The target was the anti-anti-sigma factor from Neisseriales.

Target sequence: MPLSYQLHDTEASIHIRGHFNFSLHTDFHAACRAILASSKVHCLEINLQDADYLDSSALGMLLVLREQALPRDIRLLITNARPALRQVLAIAHFEKFFHID

Starting minibinder sequence: SIEEVVEKIEEEYEEFKKEHEEAKKNGASEEELKEIVKRFYEKSKEEVKNVKDELDEDDYLGVIGLIVGMLIKLLAGDGDRYEDTFIRMFLN

Structure prediction before any mutation:
């Protein structure tokens, strides 16, 4: 499964496996919609432990999520990114938008 | 039809990317480069508006994300920190 998500009380996570690109947009936005439907969620993690690749369309999807989460004061994290993906995030200055762990 | 929308946006992006690269090569100022990006943003916004009723919400958000990604590539390629405001203008 290239994308899965979990919602437990106040915390949610989305797990990306393999290529995070435009082909995931339907599943990604469906997961975001399901998570944001909960009034309890205060923390949302994007777990990239198993992600091999991340392109500019994935960066755009993440910023769309951020815009949806901002009115809810949801804390946004990107976690476990491998060095190559951390470099992509750094070039795009994503530390301004997400807490990168 | 999302495939047709994506193909059209990708073709337009390549045209603006070439214009941006040539301007940078010819010594364009950062303001001049940002105006090229702004024209891409405004054209993309009109095209999204024209197809909004043809796409379901997830496909619409997918196209928005695609365009935001293209904007990030253009702005980050200039070596400057892009302004959060510019991206938020597009998303709002």
């Amino acid at each position: 499964m290239p994308l899965s998500y979990q919602l437990h009380d106040t915390e949610a996570s989305i797990h990306i496996r393999g290529h995070f690109n435009f082909s995931l947009h339907t599943d990604f936005h469906a997961a975001c919609r399901a998570i944001l439907a909960s009034s309890k969620v205060h923390c949302l993690e994007i777990n990239l432990q198993d992600a091999d690749y991340l392109d500019s369309s994935a960066l755009g999807m993440l910023l769309v999520l951020r815009e949806q989460a901002l009115p809810r004061d949801i804390r946004l994290l990107i976690t476990n990114a491998r060095p190559a993906l951390r470099q992509v995030l750094a070039i795009a200055h994503f530390e301004k938008f997400f807490h990168i762990d | 039809s999302i495939e047709e929308v994506v193909e059209k946006i990708e073709e337009e992006y390549e045209e603006f990317k070439k214009e941006h690269e040539e301007a940078k090569k010819n010594g364009a100022s950062e303001e001049e480069l940002k105006e090229i990006v702004k024209r891409f943003y405004e054209k993309s916004k009109e095209e999204v508006k024209n197809v909004k009723d043809e796409l379901d919400e997830d496909d619409y958000l997918g196209v928005i994300g695609l365009i935001v990604g293209m904007l990030i590539k253009l702005l980050a390629g200039d070596g400057d920190r892009y302004e959060d405001t510019f991206i938020r203008m597009f998303l709002n």

All structures and outcomes here were predicted by computation, and none was tested experimentally.

The first mutant, D59L in the binder's third helix, was predicted to be severely damaging. In the starting design, D59 formed a hydrogen bond with target H25. Leucine is similar in size to aspartate, but its side chain cannot make such a bond. The mutant could not be placed reliably on the target, so the missing bond was only a plausible cause. The starting design remained the baseline.

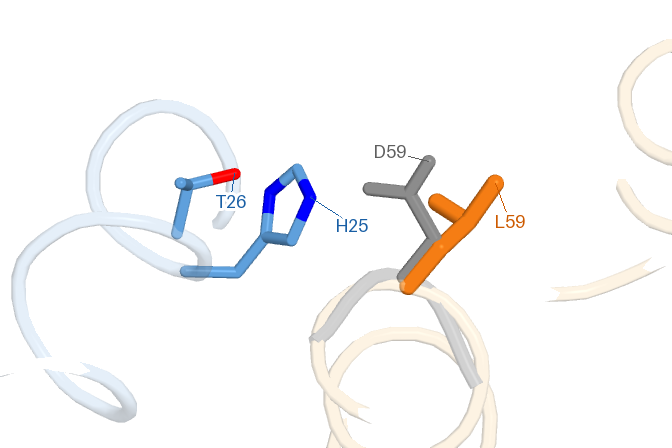
D59L beside target H25 and T26, with the old side chain in gray, the new one in orange and target residues in blue. Only one of the repeated predictions is pictured each time, with dashes for its possible hydrogen bonds; the discussion ignores those that don't recur across predictions.

L61M, in the same helix, underperformed the baseline in silico. The binder's leucine had rested against target H29, and methionine did too. The contacts therefore did not explain the loss, although a more flexible side chain can cost more to hold in place.

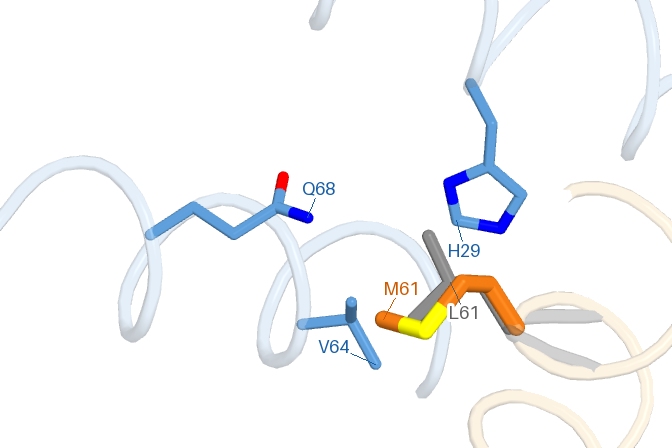
L61M with target H29, V64 and Q68.

In the fourth helix, R81Y was predicted to be tolerated, without a gain, and was not kept. Binder R81 had lain against target H93 and K96, close to the lysine's positive charge. Tyrosine removed that repulsion but found no stable contact, and binder D84 lost its salt bridge to target R66. These effects may have cancelled out.

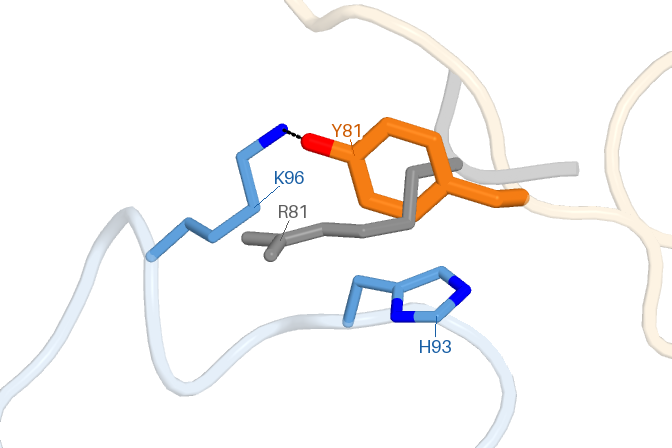
R81Y with target H93 and K96.

The L61T mutant underperformed by a wide margin in silico. Where leucine had touched target H29, threonine offered a shorter side chain that branches next to the backbone and suits helices less well. Either feature could have mattered, but the modelled complex was too uncertain to show new contacts.

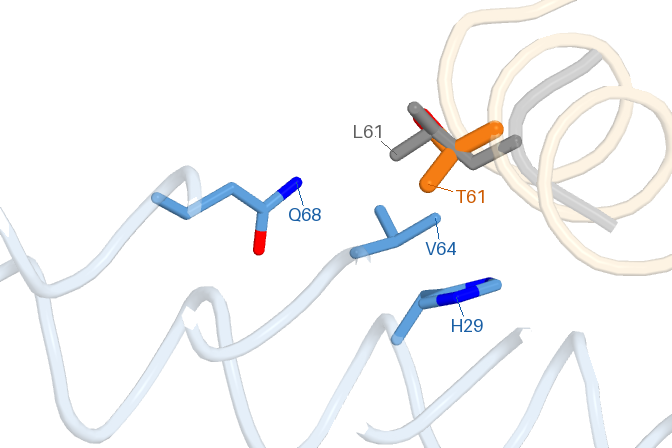
L61T with target H29, V64 and Q68.

G62A, in the third helix, was predicted to be damaging. The glycine had only grazed target F22, H25 and H29, whereas alanine's methyl group pressed against F22 and H25. Added contact is not always useful: the helix may have needed glycine's small size to sit close to these rings.

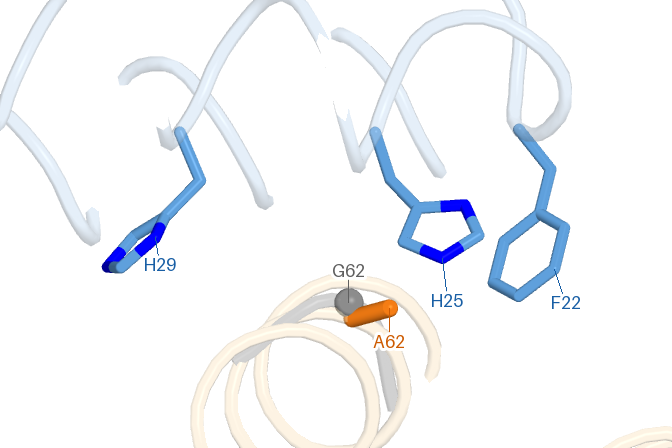
G62A with target F22, H25 and H29.

With D59S, the design greatly underperformed in silico. The hydrogen bond to target H25 gave way to a glancing contact, and binder I2 came away from target F22. Serine is polar, but shorter than aspartate and uncharged. Together with D59L, this suggested that the position needed aspartate's reach or charge.

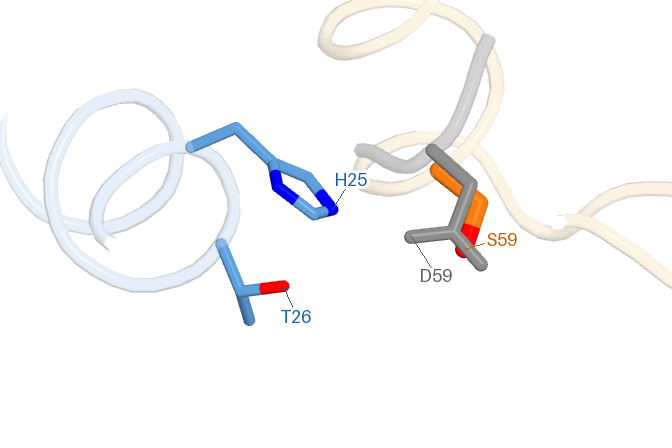
D59S with target H25 and T26.

I72H, further along the third helix, was predicted to be advantageous and became the new baseline. Isoleucine had lain against target L59 and L63. Histidine kept L63, met the target's F94 and F97 rings, and formed a hydrogen bond with the backbone of target A92. A flat ring with polar nitrogens plausibly suited a hydrophobic patch bordered by an accessible backbone. Elsewhere, binder Y82 gave up its own hydrogen bond to that A92 backbone, while binder I87 settled against target V64 and E67.

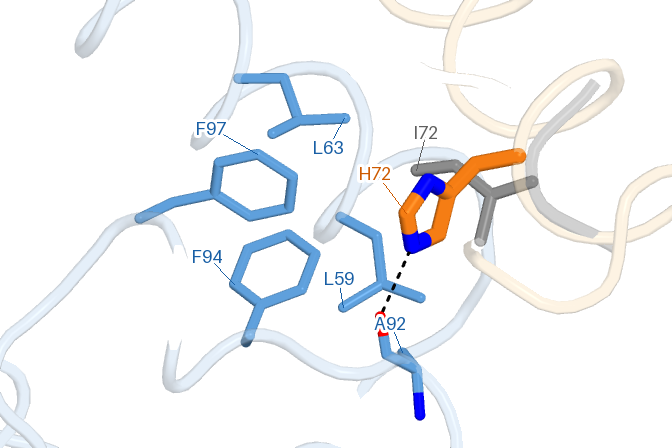
I72H with target L59, L63, A92, F94 and F97.

Changing that residue again, H72L, was predicted to be highly damaging relative to the new baseline. Leucine returned to target L59 and L63, losing the aromatic contacts and the backbone hydrogen bond. The salt bridge from binder R88 to target E67 also disappeared. Both aliphatic residues had now fared worse than histidine, suggesting that hydrophobic bulk alone was not enough here.

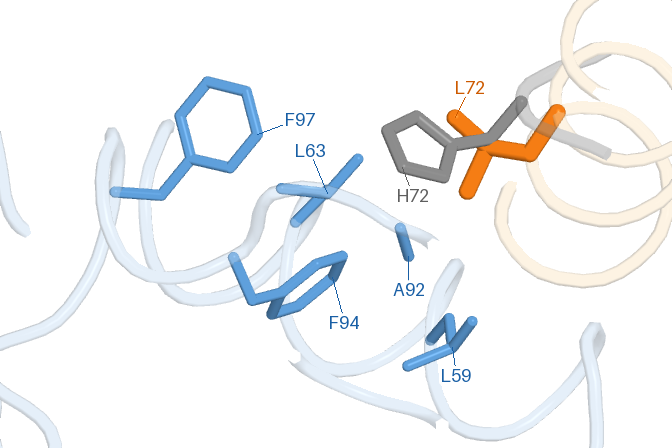
H72L with target L59, L63, A92, F94 and F97.

L91H, in the loop at the binder's C-terminal end, underperformed in silico. Leucine had leaned on target E67 and Q68, polar residues whose carbon stems can still support hydrophobic packing. Histidine made no lasting contact. New packing elsewhere, including binder L66 against target S57, apparently did not compensate.

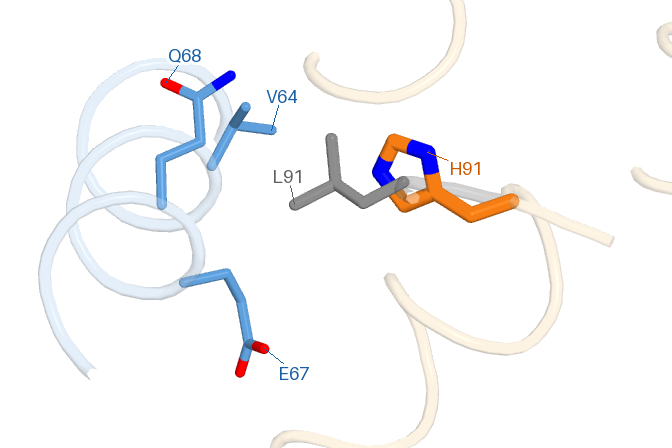
L91H with target V64, E67 and Q68.

The prediction for L91M was also damaging. Methionine preserved the hydrophobic character but only brushed target E67, and, as in L91H, binder V68 lost contact with target G60. Leucine's branched shape seemed to fit this edge of the site better than either replacement.

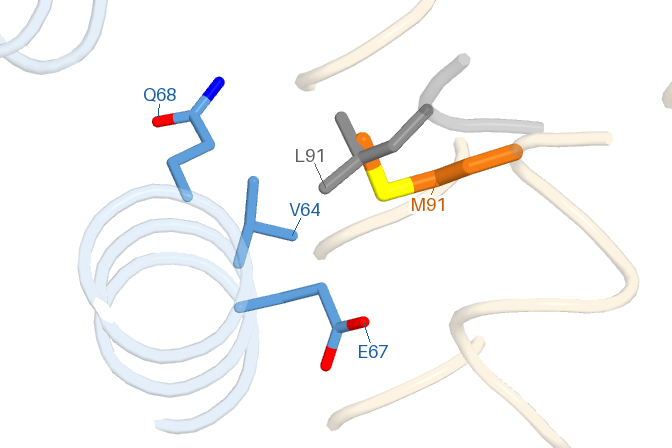
L91M with target V64, E67 and Q68.

In the middle of the third helix, G69D was predicted to be severely damaging. The glycine had been just within reach of target S56 and G60, and the mutant yielded no dependable arrangement of the two proteins. Facing glycines often let helices approach closely, so there may have been no room for a charged side chain.

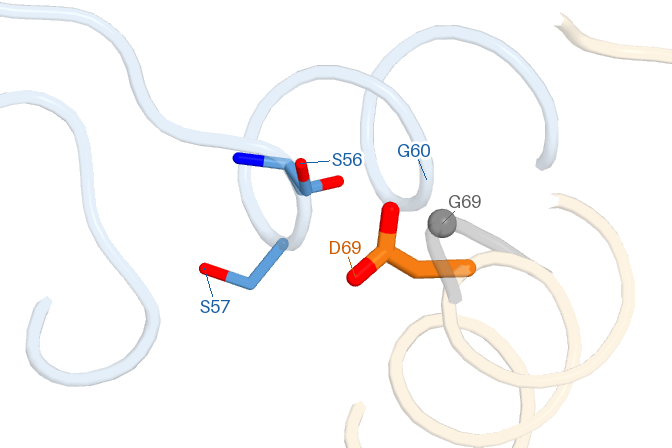
G69D with target S56, S57 and G60.

G62A, now made on the baseline carrying I72H, underperformed heavily in silico. Alanine again pressed against target F22 and H25. Although some contacts formed elsewhere, binder D58, V68 and I87 lost their packing against target T26, G60 and V64, respectively. Such scattered losses suggested that even a methyl group could shift how the binder sat.

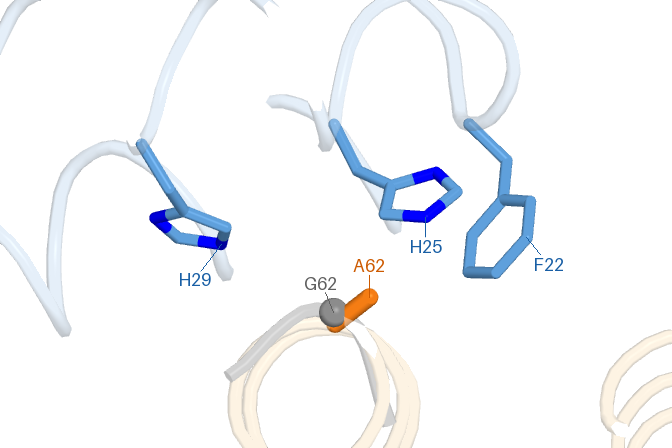
G62A with target F22, H25 and H29.

The G65D mutant, also in the third helix, outperformed the baseline in silico and was carried forward with I72H. Glycine had only skimmed target S57, G60, M61 and V64. Aspartate formed a hydrogen bond with target H29 and packed against both H29 and M61. Binder K73 gained a hydrogen bond to target S56, while binder D58 lost its salt bridge to target R33. Unlike the glycines at binder positions 62 and 69, this one apparently marked usable space, with a polar partner within reach.

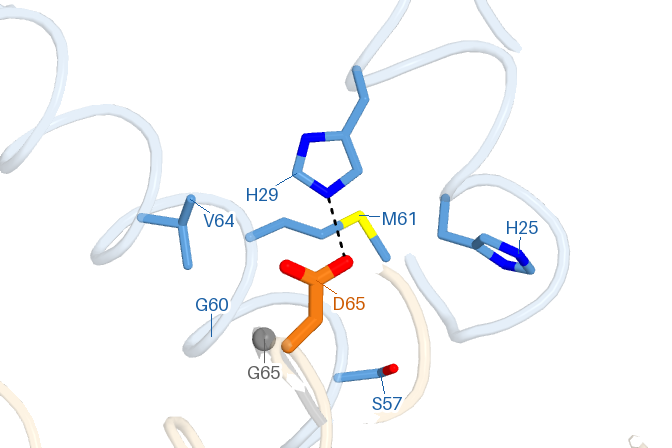
G65D with target H25, H29, S57, G60, M61 and V64.

A76V, in the loop after the third helix, was predicted to be tolerated but brought no advantage, so alanine stayed. Its backbone had formed a hydrogen bond with target H93, whereas valine packed against target A92 and H93. Binder H72 also lost contact with target F94. The trade appeared roughly even.

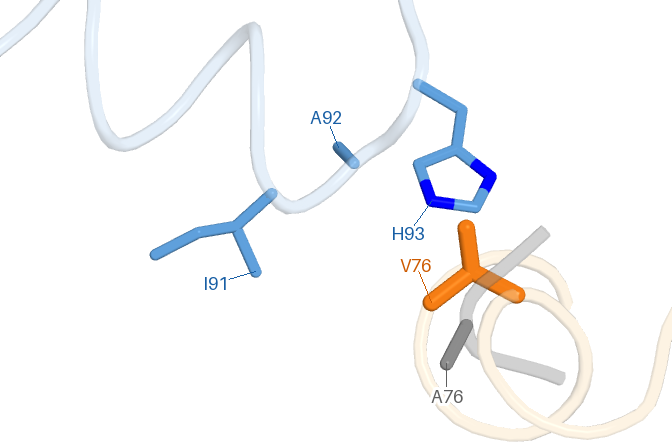
A76V with target I91, A92 and H93.

G62Y was predicted to be strongly damaging. In place of glycine's light touch on target F22 and H25, tyrosine lay against both and reached target S57. Meanwhile I2 and V6, in the binder's first helix, lost contact with target F22. The ring probably crowded a close approach, consistent with the alanine results.

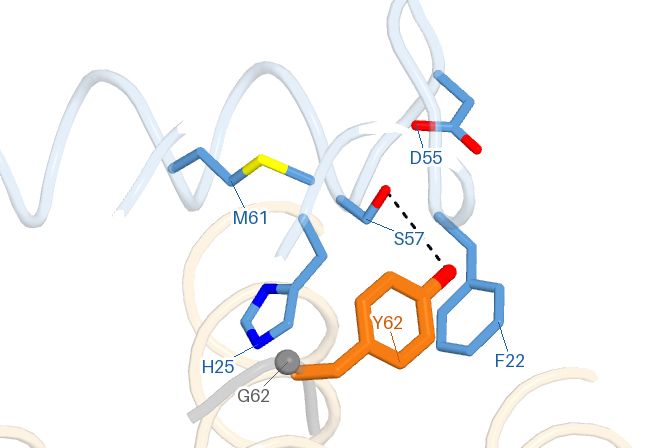
G62Y with target F22, H25, D55, S57 and M61.

In the second helix, N50D was predicted to be neutral and was not retained. Neither asparagine nor aspartate made a persistent contact with the target, which probably explained why the added charge mattered so little.

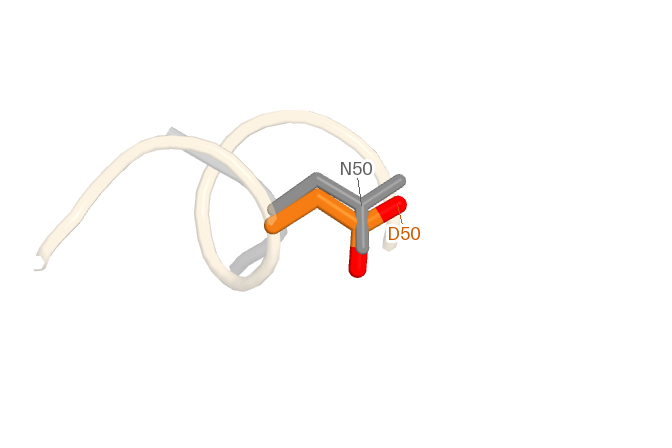
N50D, with no target residue near enough to be drawn.

L61Q performed about as well as the baseline in silico, and leucine was kept. Glutamine preserved the packing against target H29, while contacts elsewhere were both gained and lost. This did not explain why it was tolerated when methionine was not. The baseline had changed, however: binder D65 now also engaged target H29 and may have made position 61 less critical.

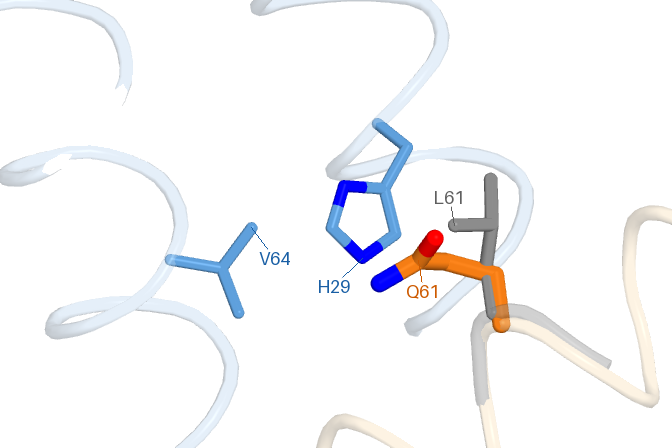
L61Q with target H29 and V64.

H72Q was predicted to be tolerated, leaving the baseline unchanged. Glutamine lost histidine's contact with target F94 but kept the packing against target L63 and F97, along with the hydrogen bond to the target's A92 backbone. Histidine and glutamine both made this bond, while isoleucine and leucine could not, so it probably mattered more than having an aromatic ring.

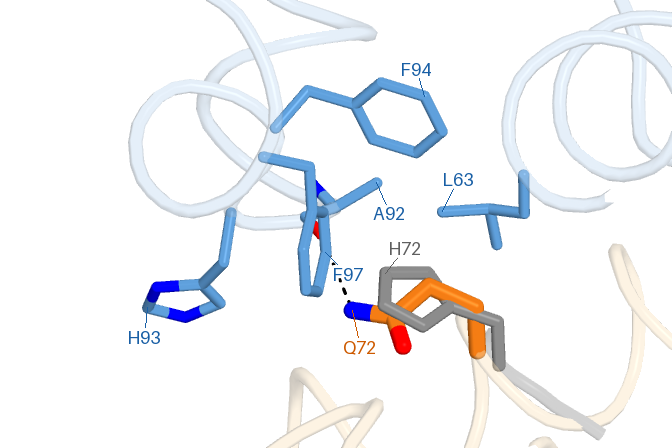
H72Q with target L63, A92, H93, F94 and F97.

The best design overall carried I72H and G65D. It far outperformed the starting design in silico, and its interface was predicted with confidence.

Final sequence: SIEEVVEKIEEEYEEFKKEHEEAKKNGASEEELKEIVKRFYEKSKEEVKNVKDELDEDDYLGVIDLIVGMLHKLLAGDGDRYEDTFIRMFLN

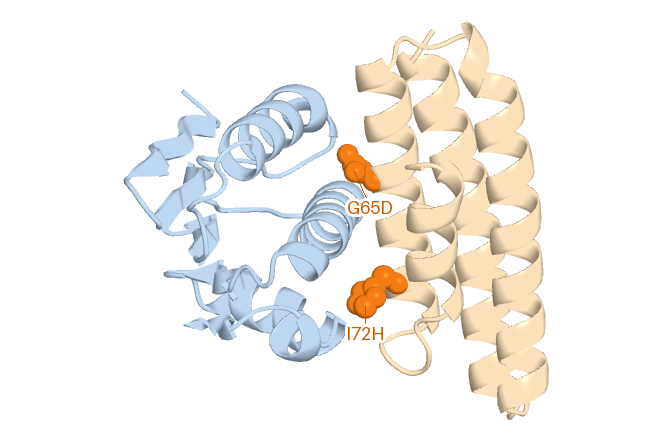
The whole final complex, with the target in pale blue, the binder in pale orange and the side chains from G65D and I72H as orange spheres.

For this target, the predictions favored a binder whose third helix combined close packing with well-placed hydrogen bonds. They favored aspartate at binder position 59 for target H25, and aspartate at position 65 for target H29 and M61. Position 72 was best served by histidine or glutamine, which could lie against target L63 and F97 while bonding to the A92 backbone. Leucine was the safest choice at binder positions 61 and 91, although glutamine was tolerated at 61 in the design carrying both kept changes.

Around these positions in the final model, binder I2 and V6 covered target F22, binder V68 met target G60 and L63, and binder K73 bonded to target S56. From the fourth helix, I87 packed against target L63, V64 and E67, and R88 formed a salt bridge with that glutamate. These binder residues were never varied, so their roles rested on modelled contacts alone.

The predictions argued against replacing the binder's glycine with alanine or tyrosine at 62, or with aspartate at 69. They also disfavored leucine or serine at 59, threonine or methionine at 61, purely aliphatic side chains at 72, and histidine or methionine at 91. Extra packing alone was not enough, and both changes predicted to be advantageous paired it with a new hydrogen bond to the target.